Interviewer: The target is a DUF4174 domain-containing protein from Marinomonas: MKMLYQAILFSLLWSLSVQASGLPTLSDLSRFRWENRLVLIDNDKNHTETLTWLVQKNAEVNGRDILWFILHQDSVATNYSGKITSDFASQVRQIYRIGQSQMLLIGKDGGVKSRLDQVDLQAIFTEIDAMPMRRREMRD

The starting design is a 64-residue minibinder: VSPGTKLVPAAAFTLVIKKEEVPDTIKEAERLLKKLTGVPHHIKAEPQAKNQFRFFVWREQKIQ

A model of the two together, with the target as the first chain:
Amino acid sequence: MKMLYQAILFSLLWSLSVQASGLPTLSDLSRFRWENRLVLIDNDKNHTETLTWLVQKNAEVNGRDILWFILHQDSVATNYSGKITSDFASQVRQIYRIGQSQMLLIGKDGGVKSRLDQVDLQAIFTEIDAMPMRRREMRD
Amino acid sequence: VSPGTKLVPAAAFTLVIKKEEVPDTIKEAERLLKKLTGVPHHIKAEPQAKNQFRFFVWREQKIQ
Repeated sequence: MKMLYQAILFSLLWSLSVQASGLPTLSDLSRFRWENRLVLIDNDKNHTETLTWLVQKNAEVNGRDILWFILHQDSVATNYSGKITSDFASQVRQIYRIGQSQMLLIGKDGGVKSRLDQVDLQAIFTEIDAMPMRRREMRD
Repeated sequence: VSPGTKLVPAAAFTLVIKKEEVPDTIKEAERLLKKLTGVPHHIKAEPQAKNQFRFFVWREQKIQ
């Protein structure tokens, strides 16, 4: 009985804390300069497995200020809390010229730091951790 | 939820999918998360816009 009550309370508190209606609807990624690193993944054939890997690594993702976006045709999966426009996937592909089965890391300065022709999520963490800006964040 | 465990918030994510795909997506994501971590997860989805859902993930944790 106590465990069910706690599960109900967590669900209610979680729902109340997600007030996403006030967040801007995304049509591009430019607003995250100097706030977040971006990880873009296009047309991943194992997109659900990629999604669940990122989800189970949520603490490591958040600790590196990563916003991630998995593009599958016109569909998007993301850890961004707000709404996404119907043309988001096409706009992102056009701007970053991301090809099928590619993964991009975009630094906080907006520069493309890595472009891989396969999904390798651990390689992204390793590359971020080697950056001078990341090393200062970890010291602070 | 088993006795001696609690649910902790683990993650949230947004997915553009059709409403009819939501139940199977939850089932598959819970299966994969348990496979990856060895620990049961519980997911609920909330509509955010047409064909857009926000998923909330809790992980079971043993009470120490």

Where do they meet?

Designer: The binder's first strand pairs with the target's backbone at V76 and T78. Its helix lies against the target helix around T52, and its other strands reach the target loop around S81. Every binding verdict comes from a predicted interface, so structures and outcomes alike are computed, not measured.

Interviewer: Does swapping the binder's Q to I at position 52 improve or spoil binding?

Designer: It is predicted to spoil it badly. Q52, on the third strand, touches target I84 and hydrogen-bonds to its backbone. Isoleucine's side chain cannot make that bond, and the mutant has no reliable pose.

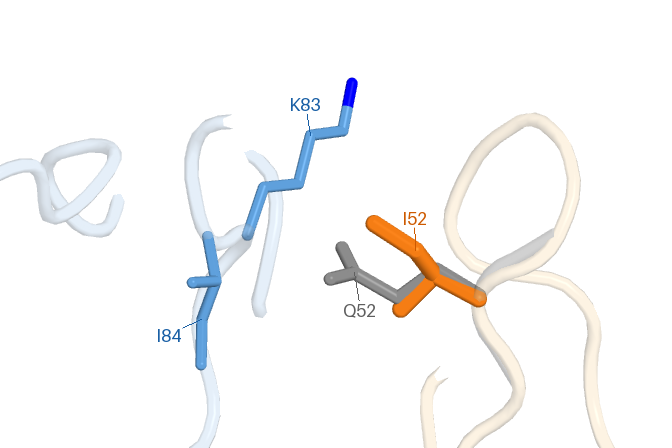
Q to I at position 52, overlaid on the earlier pose, with the old side chain gray, the new orange, and target K83 and I84 blue. Dashes in these pictures mark polar contacts in a single prediction; the text counts only contacts that most of the models share.

Interviewer: Is my colleague right that S to T at position 2 weakens binding?

Designer: No, predicted binding is stronger. Neither loop residue holds a steady target contact, so the contacts don't explain it. This mutant becomes the reference, the design that further swaps build on and are compared with.

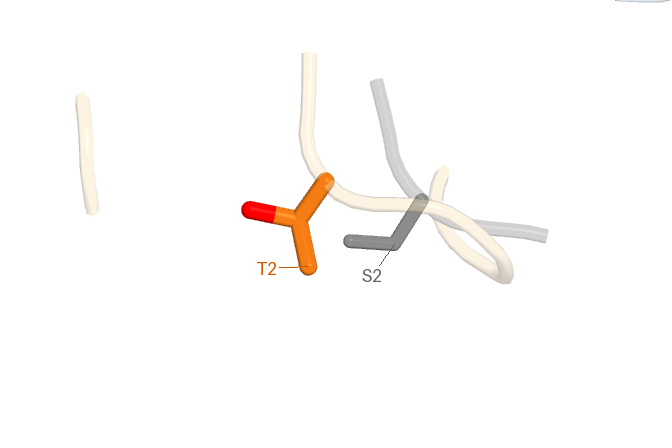
S to T at position 2, with no target residue close enough to draw.

Interviewer: Tell me what V to L at position 1 does to affinity.

Designer: It leaves predicted affinity about unchanged. Neither residue at this tip engages the target steadily, and although binder V16 gains contact with target S75, valine stays.

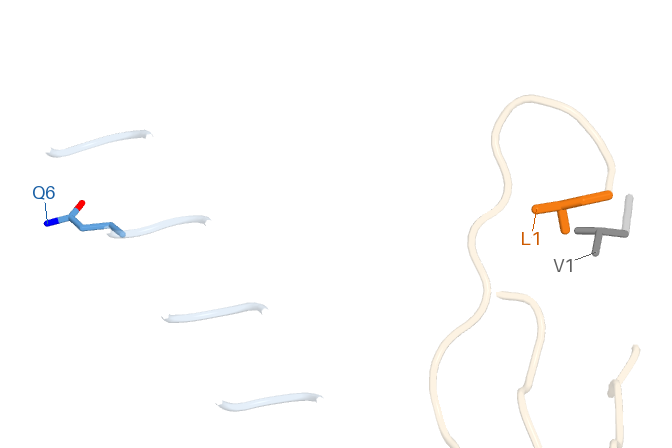
V to L at position 1, with target Q6.

Interviewer: Does F to V at position 56 help or hurt?

Designer: It hurts predicted binding. This third-strand phenylalanine touches target W14 in the starting model but has no steady partner in the reference. Nor does valine, so the cause is unclear.

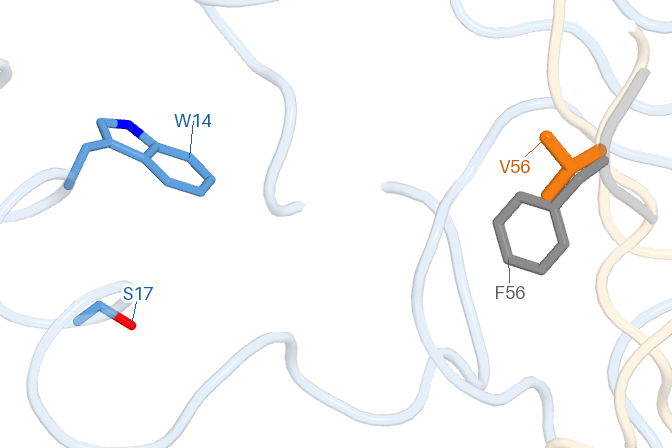
F to V at position 56, with target W14 and S17.

Interviewer: Is binding poorer with F to E at position 56?

Designer: Yes, as modelled. Glutamate also finds no lasting partner, and binder A49 loses target K83. With both replacements worse, the ring may support the binder's own structure.

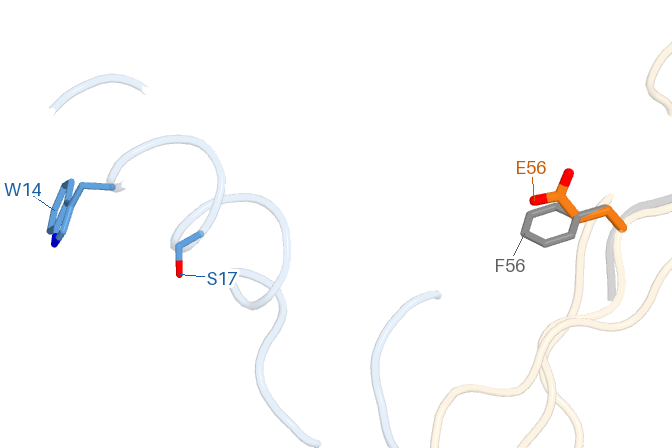
F to E at position 56, with target W14 and S17.

Interviewer: What does Q to E at position 52 do to affinity?

Designer: It sharply lowers predicted affinity, leaving no trustworthy pose. The reference glutamine rests against target K83 and I84 and bonds to the I84 backbone. Glutamate has a similar shape but is charged and lacks the amide hydrogen-bond donor, either of which may matter.

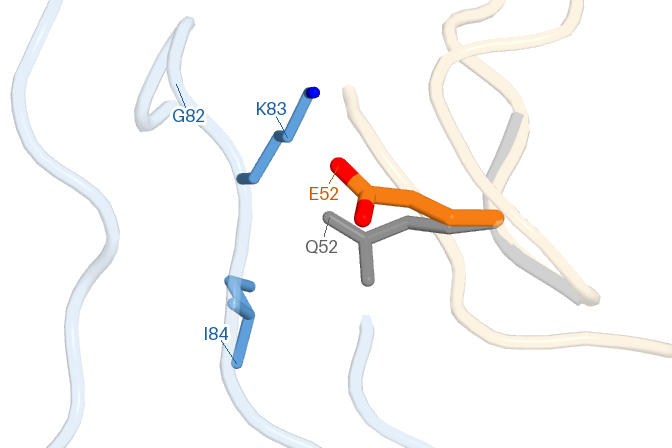
Q to E at position 52, overlaid on the earlier pose, with target G82, K83 and I84.

Interviewer: Does L to Y at position 33 improve or spoil binding?

Designer: It spoils it severely in the prediction. This helix leucine sits against target T52 and V55, whereas the mutant cannot be placed confidently. Tyrosine may be too bulky between the helices.

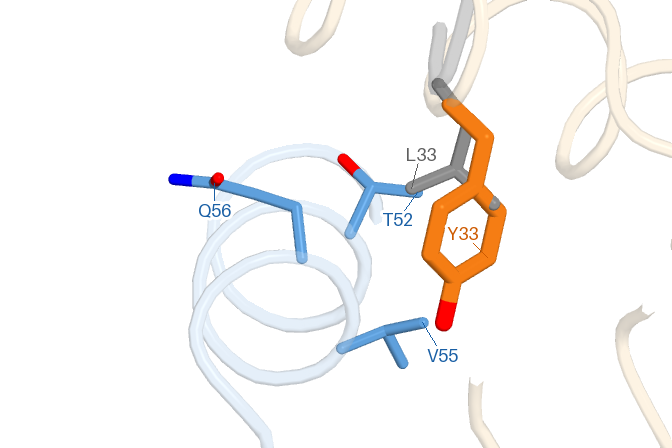
L to Y at position 33, overlaid on the earlier pose, with target T52, V55 and Q56.

Interviewer: Does R to I at position 54 weaken binding, as my colleague suspects?

Designer: Yes, predicted binding is far weaker. R54, on the third strand, hydrogen-bonds to target S81 and the Y80 backbone. Isoleucine's side chain can do neither, and no convincing pose emerges.

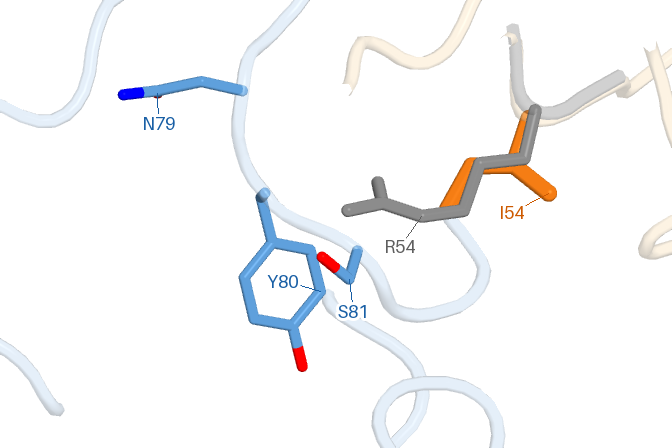
R to I at position 54, with target N79, Y80 and S81.

Interviewer: Tell me how L to A at position 33 affects affinity.

Designer: Computed affinity falls steeply. Alanine loses target V55 and only grazes T52, while binder Q52 loses its packing against target I84. Taken with tyrosine, this suggests a space suited to a medium-sized hydrophobic side chain.

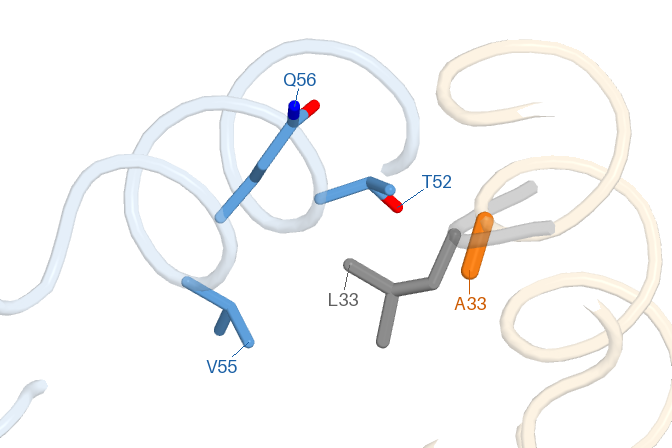
L to A at position 33, with target T52, V55 and Q56.

Interviewer: Does L to F at position 7 help or hurt?

Designer: Neither, by prediction. This first-strand position has no consistent target contact with either side chain, and leucine stays.

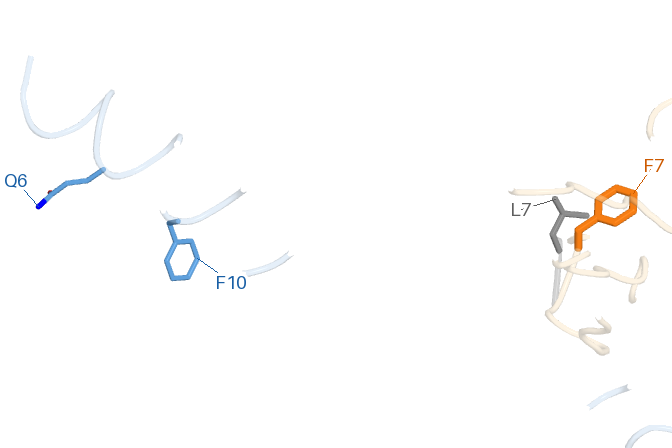
L to F at position 7, with target Q6 and F10.

Interviewer: Is binding poorer with Q to Y at position 52?

Designer: Yes, far poorer in the model. Tyrosine keeps the contacts with target K83 and I84, including the backbone bond. However, binder T14 loses its packing with target T78 and its bond to Y80, and binder Q48 loses its bond to target S81. Accommodating the ring may disturb the surrounding interface.

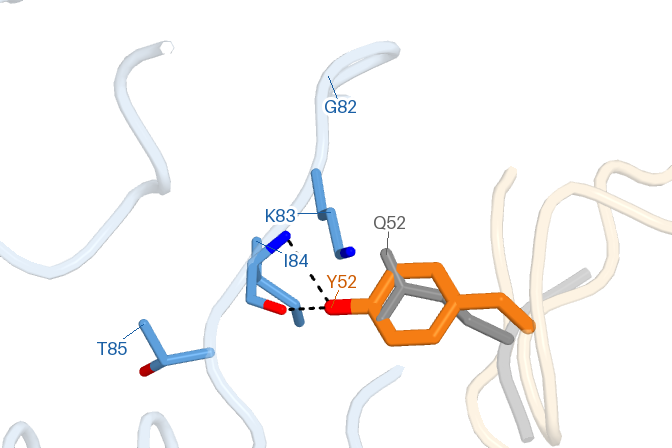
Q to Y at position 52, with target G82, K83, I84 and T85.

Interviewer: What does F to R at position 13 do to affinity?

Designer: It greatly lowers expected affinity, with no dependable pose. F13 reaches from the first strand into a hydrophobic patch of target L51, V55 and W68, where burying a charge is probably costly.

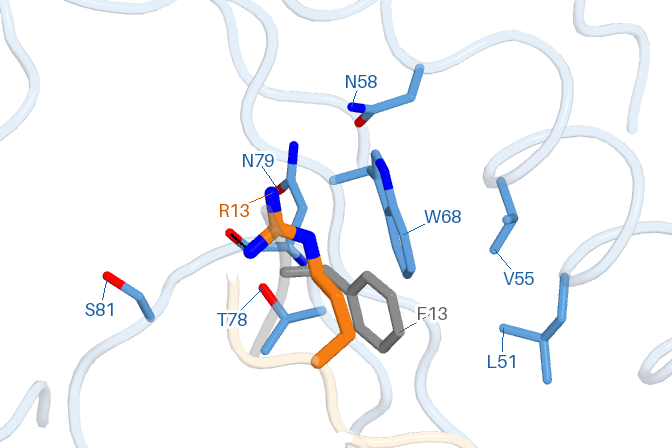
F to R at position 13, with target residues including L51, V55 and W68.

Interviewer: Does E to D at position 46 improve or spoil binding?

Designer: Seemingly neither, as computed. Neither acid on the second strand contacts the target steadily. Binder A49 loses target K83 at no evident cost, and the swap is not kept.

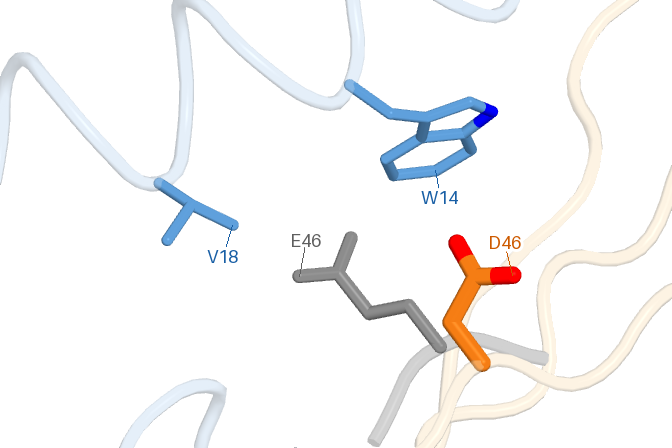
E to D at position 46, with target W14 and V18.

Interviewer: Is my colleague right that R to K at position 54 weakens binding?

Designer: Yes, predicted binding is much weaker. Lysine keeps the charge but loses the hydrogen bonds to target Y80 and S81, merely brushing S81. As isoleucine also fares badly, arginine's reach and hydrogen-bonding group seem to matter more than charge alone.

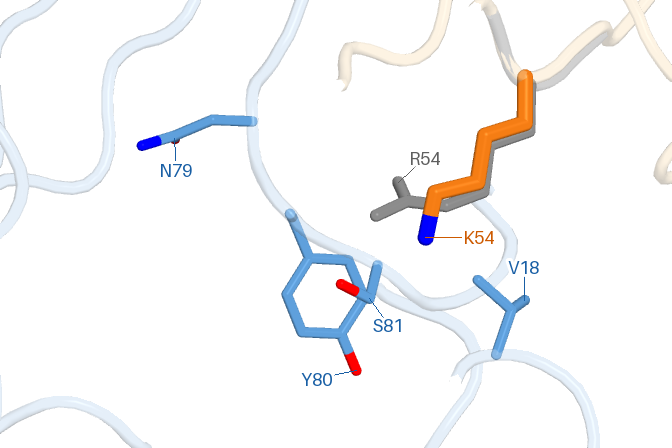
R to K at position 54, with target V18, N79, Y80 and S81.

Interviewer: Tell me what A to L at position 29 does to affinity.

Designer: It raises predicted affinity. The helix alanine hardly reaches target T52, while leucine settles against target L51, probably extending the hydrophobic contact beside binder F13. That apparently outweighs binder T14 losing its packing with target T78 and bond to Y80, and binder L32 losing target E49. The reference now carries T2 and L29.

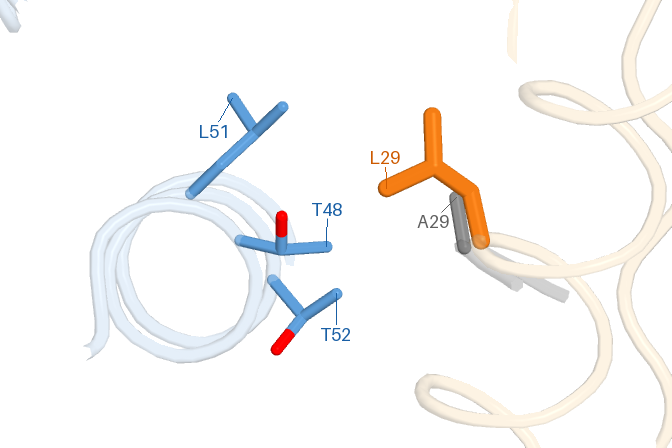
A to L at position 29, with target T48, L51 and T52.

Interviewer: Does L to P at position 36 help or hurt?

Designer: Neither appreciably, in the prediction. Leucine lies against target W53 and Q56, whereas proline just skims Q56, and binder V57 loses target V55. Proline usually disrupts helices but may be tolerated near this one's end. Leucine stays.

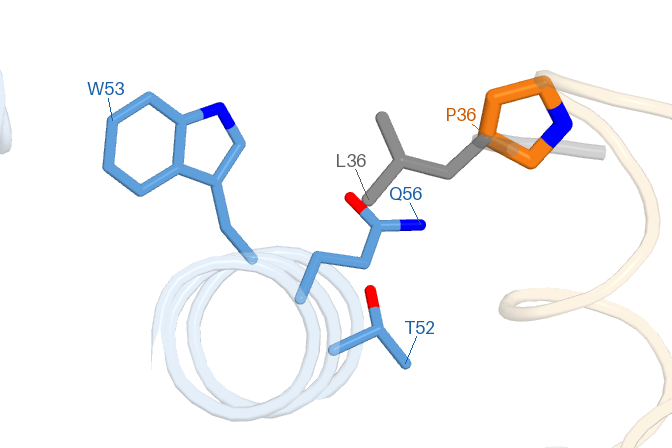
L to P at position 36, with target T52, W53 and Q56.

Interviewer: Is binding poorer with L to Y at position 15?

Designer: No, modelled binding is comparable. On the first strand, tyrosine keeps leucine's contact with target A77 and adds L51 and V76. Binder T14 regains its lost contacts, and binder L36 reaches target T52. The extra contacts bring no clear benefit, so the reference stands.

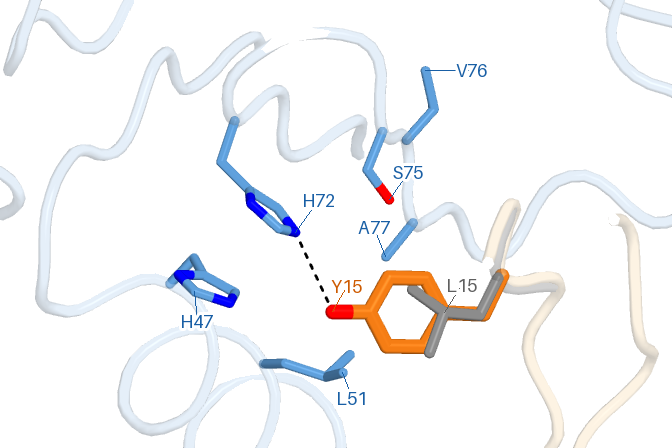
L to Y at position 15, with target residues including L51, V76 and A77.

Interviewer: What does F to Y at position 13 do to affinity?

Designer: It lowers predicted affinity greatly. The ring still meets target L51, V55 and W68, while binder A11 loses target V55 and binder T14 regains its bond to target Y80. Those shifts hardly explain the drop. As with arginine, the patch probably disfavors a polar group.

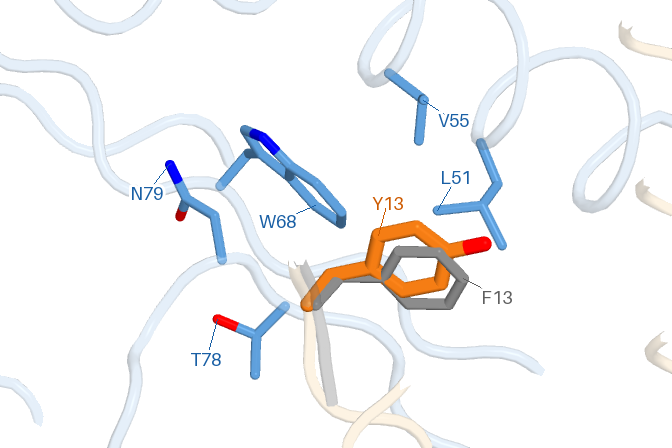
F to Y at position 13, with the old binder overlaid on the new pose and target residues including L51, V55 and W68.

Interviewer: Which design comes out best overall?

Designer: The one combining S to T at position 2 with A to L at position 29, predicted to bind far better than the start, with a confidently modelled interface: VTPGTKLVPAAAFTLVIKKEEVPDTIKELERLLKKLTGVPHHIKAEPQAKNQFRFFVWREQKIQ

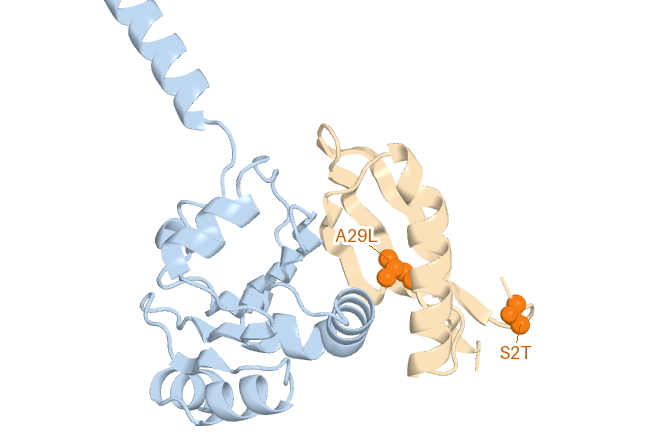
The final complex, with the target pale blue, the binder pale orange and the changed side chains as orange spheres.

Interviewer: What does this target want from a binder?

Designer: The predictions favor strand pairing through binder T14 and V16, with well-fitted hydrophobic side chains alongside: F13 against target L51, V55 and W68, L29 against L51, and L33 against T52 and V55. At the target's loop, they favor hydrogen bonds from binder Q52 and R54. They also prefer threonine at binder position 2 and phenylalanine at 56, for reasons the contacts leave open, while positions 1, 7, 15, 36 and 46 tolerate the swaps tried. They argue against polar groups at 13, much larger or smaller residues at 33, and even close substitutes at 52 and 54.